# Nanobody interactions with the sulfur reduction protein DsrE

The target was the archaeal sulfur reduction protein DsrE.

Target sequence: MTKLLYVIISGQEAEEKFDIALISAIRMVENKRVEKMKILFFGRSELLVARATGDRAEKIRKLIQLGVIDSACTMVAKNFNIEEELKVRGVPLEGYGTRLATLLDEGYVPLSF

Starting nanobody (both chains are numbered sequentially): QVQLVESVGGLVQPGDSLRLSCAASGPISRIRIFAWFRQVPGKEREFVSHILSQGYTYYADSVEGRFTISRDSAKRTVYLQMNTLAPEDTAAYYCAAERGPAGGGSPDSSEDSWGQGTLVTVSS

Folding the sequences together gives this model.
Amino acid sequence: MTKLLYVIISGQEAEEKFDIALISAIRMVENKRVEKMKILFFGRSELLVARATGDRAEKIRKLIQLGVIDSACTMVAKNFNIEEELKVRGVPLEGYGTRLATLLDEGYVPLSF
Amino acid sequence: QVQLVESVGGLVQPGDSLRLSCAASGPISRIRIFAWFRQVPGKEREFVSHILSQGYTYYADSVEGRFTISRDSAKRTVYLQMNTLAPEDTAAYYCAAERGPAGGGSPDSSEDSWGQGTLVTVSS
């Protein structure tokens, strides 16, 4: 079975793409379609995470509880001044390139949103 | 490889408190997430809490306000303080750790580590 990696980049310019990535990730894990799943947030998607309310926030909480959220990029979070907001929501901050390379070396198959 | 050992759980009454500990050994300096999970027999393992390397904590809705995750200054022991215990908290509790990056291209060393589990029973 596959180790699946979602790299979620889409922000407010493509909120529907962002939201379907969250829905898809939950379905993939709950229906046991994959061996392991990880999500990397990179770019404007980090703003949507930091500012999430309602249904979006509930889905993010669920993904954290499923153990699939790997990290958001530290430098992007600094540039948008949202480091604290991401951390208090339970999202680790890491170097994007380092985490991506590590997960690919571990056999994760990437899909971008 | 990180090894995790939970303390002995116990049998308690509703309303009681219990503190679990999880002792970590091996290459712990790279651990980015410590977590507690629990499992009722016949059900899926469920998330209870985690603590990030920077000290930020996060809790499942069912335990928030009652449970507290923490770790010592040497970061070798993770604790779960469980207050106001209820029969629905009866489960096997597991400590877990996820390691951070090994720096460029290291194989397989970032797999999750799990403890053996410890039983907590809250009488009905």

All structures and binding effects described here were computed, and none was measured.

## The glycines of CDR3

The first mutant, Gly100Leu in the binder's CDR3, was predicted to bind about as well as the parent sequence. Glycine had grazed target Arg99, and leucine only brushed that residue and target Glu94, both charged partners for a nonpolar side chain. Binder Pro101 meanwhile moved from target Thr98 and Arg99 onto target Thr102. The swap was not kept.

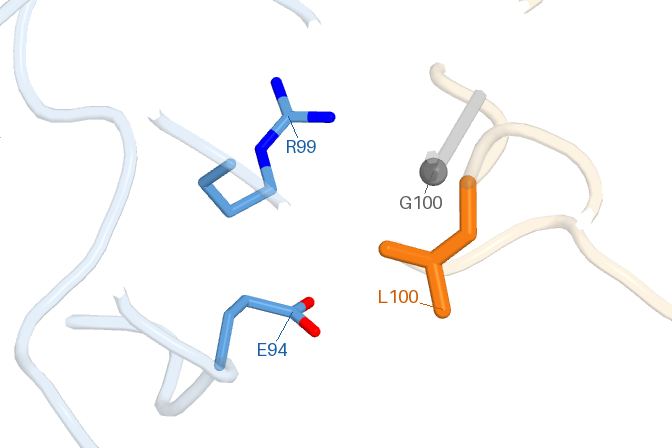
Gly100Leu beside target Glu94 and Arg99, with the old side chain in gray, the new one in orange and target residues in blue. In every panel, a dashed line is a polar contact in that particular model; some don't hold up in repeat predictions, and the text doesn't count them.

For Gly105Asn, further along the loop, the predicted effect was neutral. Neither glycine nor asparagine held a steady contact with the target, so the added amide had no evident partner there.

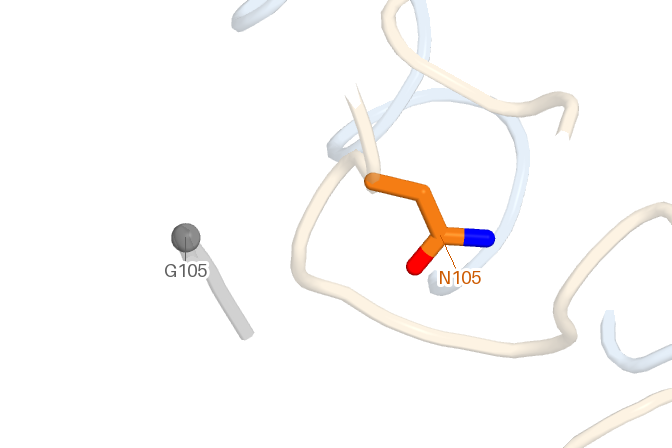
Gly105Asn, with the old binder laid onto the new pose and no target residue close enough to draw.

Gly105Ser likewise left predicted binding essentially unchanged. The glycine had no lasting contact to lose, and the mutant could not be placed reliably enough to tell what the serine hydroxyl did. Neither polar swap was retained.

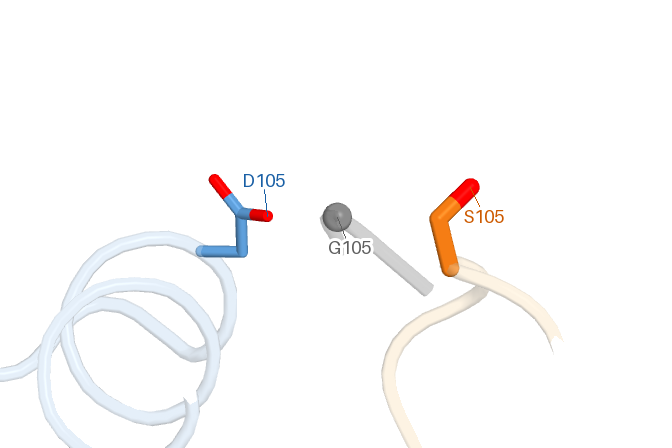
Gly105Ser laid onto the earlier design's pose, with target Asp105.

## CDR2 and positions along CDR3

The CDR2 mutant Leu52Asn was predicted to bind more weakly than the parent sequence. Leucine had rested against target Pro92, whose ring offers a nonpolar surface. The mutant's pose was uncertain, but a polar amide would plausibly cover that surface less well and cost more to remove from water.

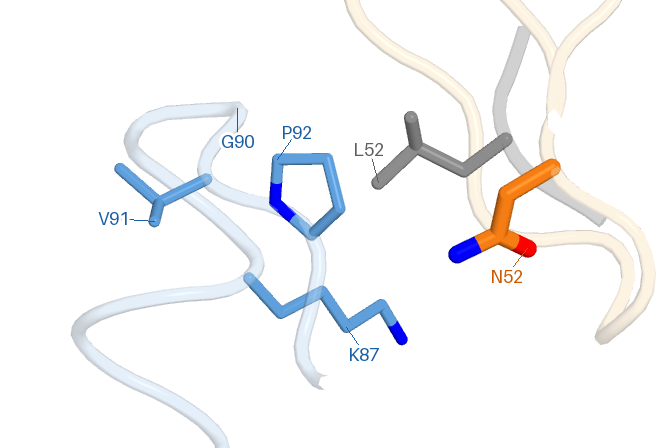
Leu52Asn with target Lys87, Gly90, Val91 and Pro92.

Combining Gly104Tyr and Ser110Tyr in CDR3 had a negative predicted effect. Binder Gly104 had only skimmed target Asp105, and Ser110 had no steady partner, so there was little direct contact to lose. The bulky rings may have crowded the loop, but no dependable pose emerged and the loss could not be assigned to either swap.

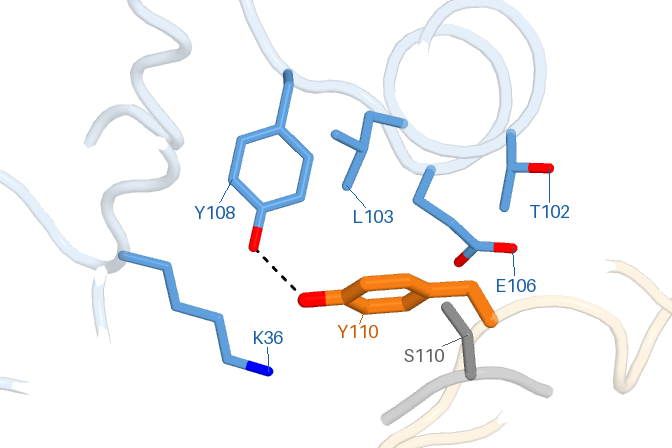
Ser110Tyr with target Lys36, Thr102, Leu103, Glu106 and Tyr108.

Asp112His, near the end of CDR3, made no appreciable difference to predicted binding. Both side chains made only glancing contact with target Lys36, and binder Pro101 lost its packing against target Arg99. The negative charge at position 112 appeared to contribute little in this pose.

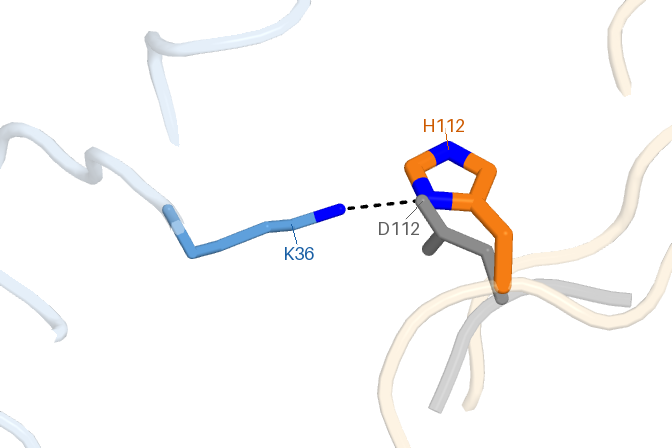
Asp112His beside target Lys36.

The double mutant Gly100Ala with Gly105Tyr was also predicted to bind much like the parent sequence. Alanine gave up the glycine's faint contact with target Arg99, while tyrosine just reached target Asp105. Even a large ring at binder position 105 found little to lie against, and the starting design remained the parent sequence.

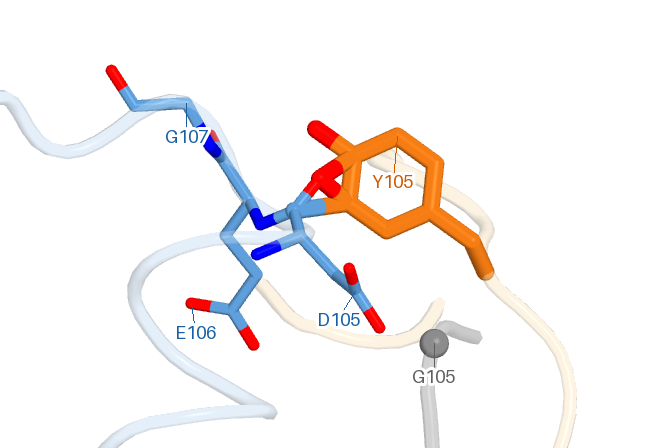
Gly105Tyr near target Asp105, Glu106 and Gly107, with the old binder laid onto the new pose.

## The CDR2 tyrosines and the target's helices

The predicted effect of Tyr56His was negligible. Binder Tyr56 had hydrogen-bonded to target Glu84 and lain against Glu84, Lys87 and Val88 on a target helix. Histidine retains a flat ring and can form hydrogen bonds, which might explain the tolerance, although the mutant's pose was too uncertain to confirm it.

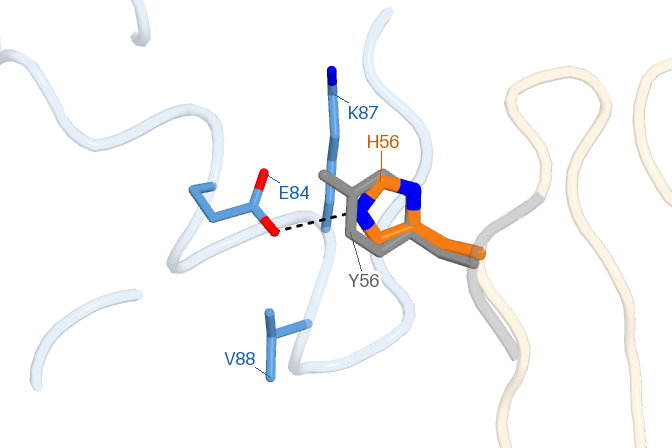
Tyr56His with target Glu84, Lys87 and Val88.

When Tyr56Thr was paired with the CDR3 swap Glu98Val, the predicted effect was negative. Threonine is much shorter than tyrosine and probably could not cover the same stretch of helix. Valine removed the charge with which binder Glu98 had formed a salt bridge to target Lys38, though that charge had also sat near the like-charged target Asp70. The mutant had no reliable pose, and either swap could have been responsible.

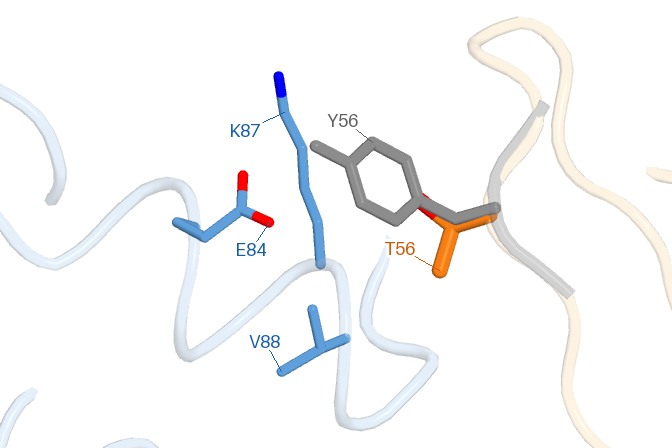
Tyr56Thr laid onto the earlier design's pose, with target Glu84, Lys87 and Val88.

Tyr56Phe together with Pro101Ala left predicted binding about level. Phenylalanine, lacking the hydroxyl, lost the hydrogen bond to target Glu84 and packed only against target Lys87. In CDR3, alanine merely grazed target Arg99, where proline had packed against both it and Thr98. The results at position 56 suggested that a ring mattered more than that hydrogen bond. None of these swaps was adopted at this stage.

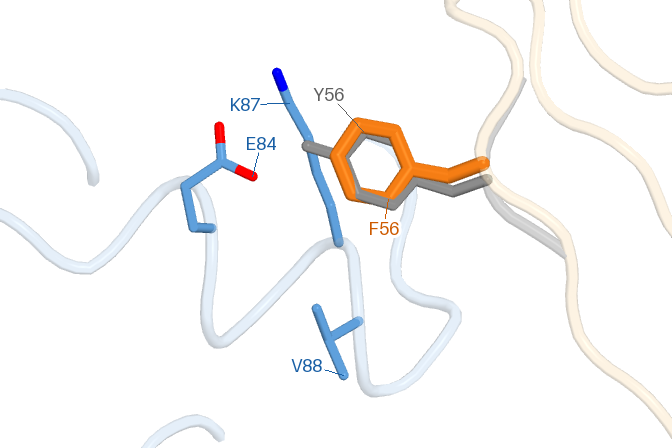
Tyr56Phe with target Glu84, Lys87 and Val88.

A mutant carrying Tyr58Arg and Asp112His was predicted to bind more weakly. Binder Tyr58 had packed against target Arg61, Ile64, Arg89 and Gly90, whereas Asp112 had scarcely met target Lys36. Because Asp112His alone had been neutral, Tyr58Arg was the likelier cause. No trustworthy pose was obtained, but it seems reasonable that trading an aromatic ring for a positive charge near two target arginines would be unfavorable.

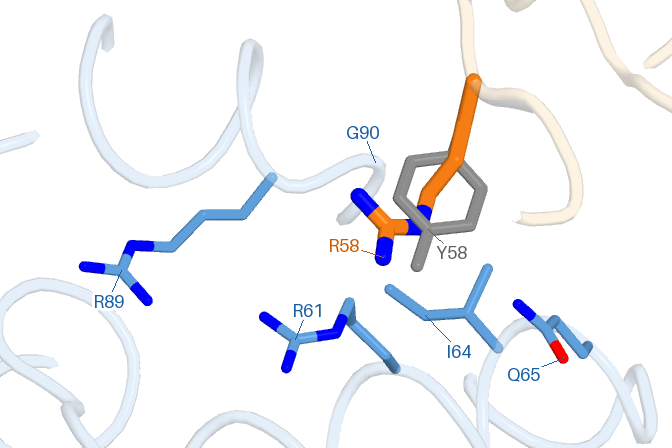
Tyr58Arg laid onto the earlier design's pose, with target Arg61, Ile64, Gln65, Arg89 and Gly90.

## Position 52 and the middle of CDR3

Leu52Asn combined with Gly105Leu had a negative predicted effect. The mutant again lacked the leucine that had covered target Pro92, while the new leucine replaced a glycine with no steady target contact. Its pose was unresolved, but the outcome matched that of Leu52Asn alone.

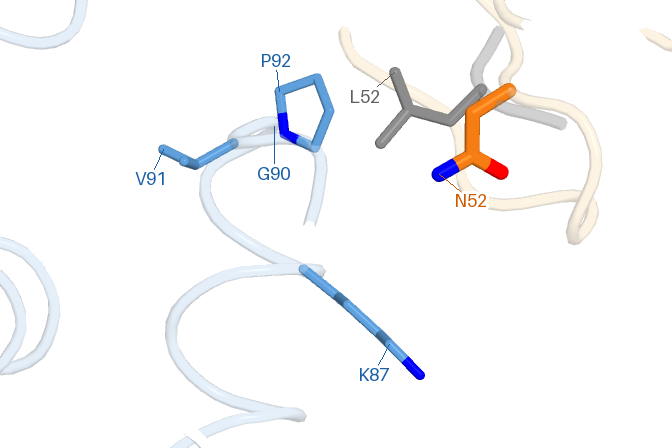
Leu52Asn from the mutant with Gly105Leu, shown with target Lys87, Gly90, Val91 and Pro92.

With Leu52Asn and Gly105Phe, the binder was again predicted to bind more weakly. This mutant could not be placed with confidence either. An aromatic ring at the previously unengaged position 105 did not rescue it, and the common factor in these losses was asparagine in place of the leucine facing target Pro92. The parent sequence was still the starting design.

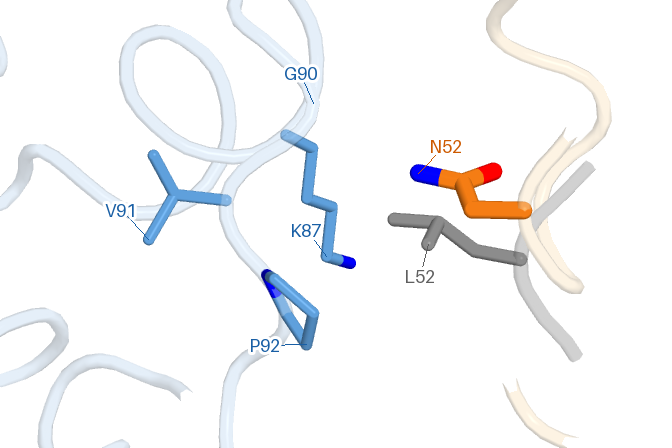
Leu52Asn from the mutant with Gly105Phe, shown with target Lys87, Gly90, Val91 and Pro92.

For Gly103Thr with Gly105Leu, the predicted effect was positive, and this mutant became the parent sequence. Neither CDR3 position held a steady target contact before or after, so the contacts did not explain the gain. Replacing two glycines may have narrowed the range of shapes open to the loop, but the share of each swap was unknown.

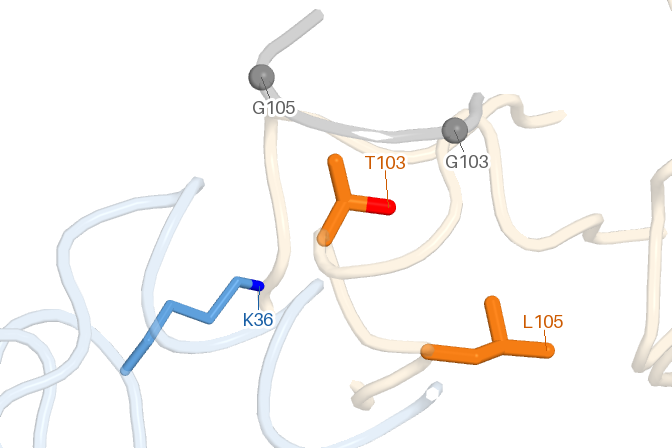
Gly103Thr and Gly105Leu near target Lys36, with the old binder laid onto the new pose.

## CDR3 and the target surface around Lys36

Built on that parent sequence, the mutant with Arg99Tyr and Pro101Ala was predicted to bind far more tightly, and both swaps were carried forward. Binder Arg99 had made no steady contact. In a shifted pose, the tyrosine hydrogen-bonded through its backbone to target Lys38, reached the backbone of target Ile64 with its hydroxyl, and packed against target Gly67. Position 101 left its light contacts with target Arg99 and Thr102, and the alanine instead brushed target Val29, Glu35, Lys36 and Leu66.

Elsewhere, binder Ala102 settled against target Glu35 and binder Arg32 against target Glu94, although binder Glu111 came near the like-charged target Glu106. Tyrosine plausibly anchored the loop, since a ring can lie close over a glycine, and an uncharged side chain may suit this lysine-rich region better than arginine. Removing proline also freed the backbone to adopt other shapes. Pro101Ala had brought no gain alongside Tyr56Phe, but neither swap was tested alone, so the credit belonged to the pair.

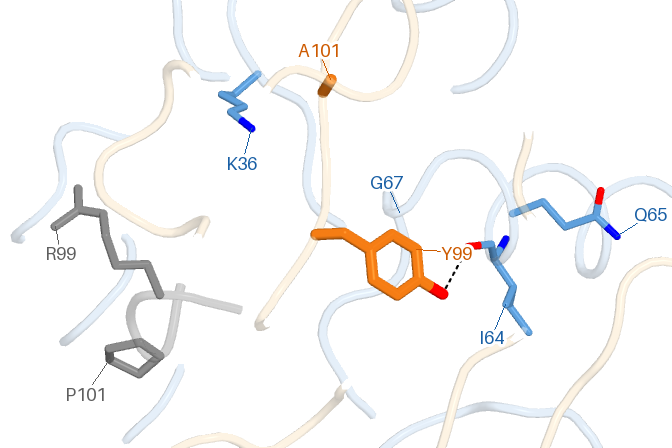
Arg99Tyr and Pro101Ala with target Lys36, Ile64, Gln65 and Gly67, the old binder laid onto the new pose.

## The Pro92 patch and the ends of CDR3

Leu52Phe had no clear predicted effect and was not kept. Phenylalanine preserved the packing on target Pro92 and extended it to target Lys87, Gly90 and Val91. Binder Glu44 gained a salt bridge to target Lys32, but binder His50 lost its contact with target Gly90. The site appeared to accept either nonpolar side chain, with no net reward for the larger one.

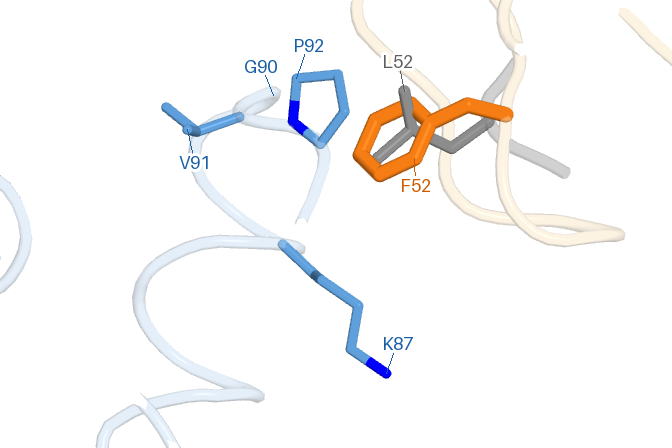
Leu52Phe with target Lys87, Gly90, Val91 and Pro92.

The Asp112Asn mutant was predicted to bind more tightly and became the new parent sequence. In the shifted pose, binder Asp112 had formed a salt bridge with target Lys36, which asparagine only grazed. The contacts therefore did not account for the improvement. One possibility was that removing a negative charge beside binder Glu111, itself close to target Glu106, eased local repulsion. The neutral result for histidine had come before the pose shifted.

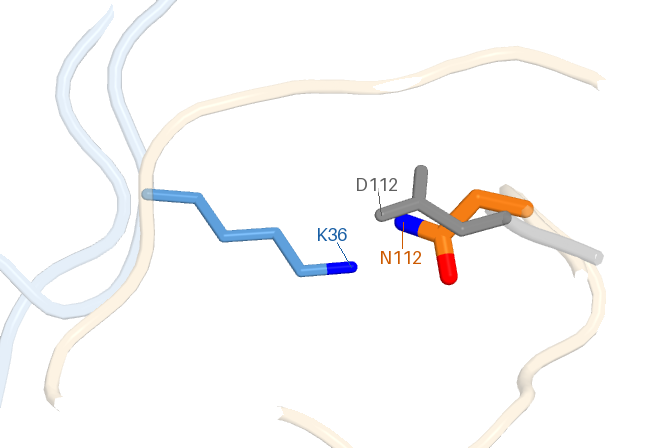
Asp112Asn beside target Lys36.

The predicted effect of Tyr99Val with Thr103Met was strongly negative, and the mutant was discarded. In the parent sequence, binder Tyr99 had hydrogen-bonded to target Lys38 and Ile64 and packed against Leu66 and Gly67. Binder Thr103, by now engaged, had rested on target Met1 and hydrogen-bonded to the backbone of target Val34 and Glu35. Neither replacement kept a steady contact.

The pose shifted, and binder Ala101 lost its backbone hydrogen bond to target Leu66, while binder Glu111 came away from target Glu106. Binder Glu98 regained its starting salt bridge with target Lys38, along with its proximity to target Asp70. Valine lacks tyrosine's reach and both replacements lack a hydroxyl, so the loop probably lost its anchors, though the two effects could not be separated.

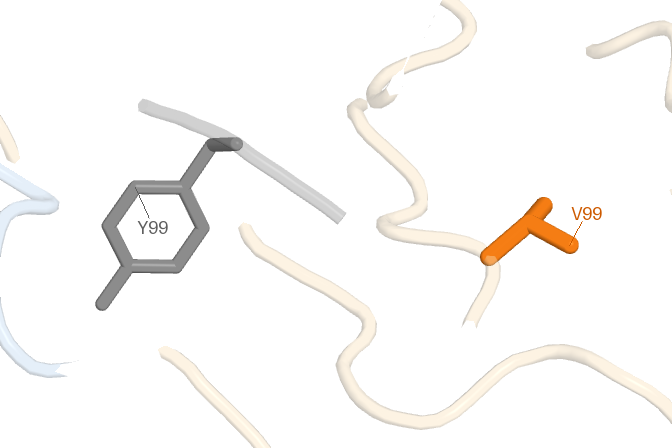
Tyr99Val, with the old binder laid onto the new pose and no target residue close enough to draw.

## The complete interface

The best design carried Arg99Tyr, Pro101Ala, Gly103Thr, Gly105Leu and Asp112Asn, all in CDR3. It was predicted to bind far more tightly than the starting nanobody, with moderate confidence in the modelled interface.

Final sequence: QVQLVESVGGLVQPGDSLRLSCAASGPISRIRIFAWFRQVPGKEREFVSHILSQGYTYYADSVEGRFTISRDSAKRTVYLQMNTLAPEDTAAYYCAAEYGAATGLSPDSSENSWGQGTLVTVSS

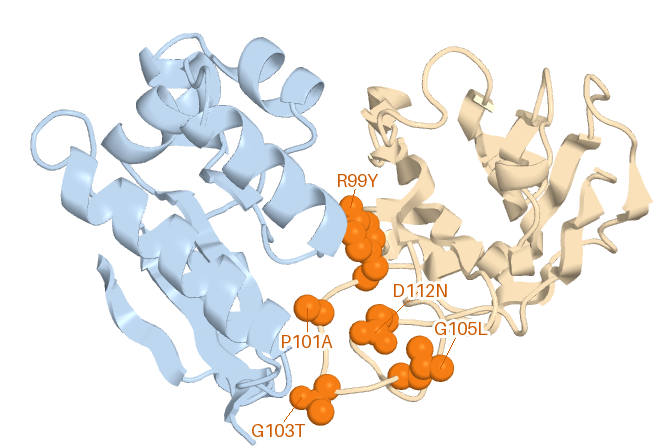
The final complex, with the target in pale blue, the binder in pale orange and side chains that differ from the start as orange spheres.

In CDR2, the predictions favored a nonpolar side chain at binder position 52, leucine or phenylalanine, over target Pro92. They tolerated several rings at position 56 beside target Glu84, Lys87 and Val88, and supported keeping Tyr58 against target Arg61, Ile64, Arg89 and Gly90. Several binder contacts in the final model were never varied: Arg32 formed salt bridges with target Asp70 and Glu94, Asp61 with target Arg61, and Glu111 with target Lys3 and Lys36, while Ile33, Phe47 and His50 packed against target Pro92, Gln65 and Gly90, respectively.

In CDR3, the predictions favored a loop that hydrogen-bonded to the target's backbone, combining tyrosine at position 99, a small alanine at 101 and threonine at 103. They preferred neutral asparagine to aspartate at 112 in that pose, and showed no clear side-chain requirement at 100 or 105. The changes to avoid, on these predictions, were asparagine at 52, probably arginine at 58, and the pairs Tyr56Thr with Glu98Val, Gly104Tyr with Ser110Tyr and, above all, Tyr99Val with Thr103Met.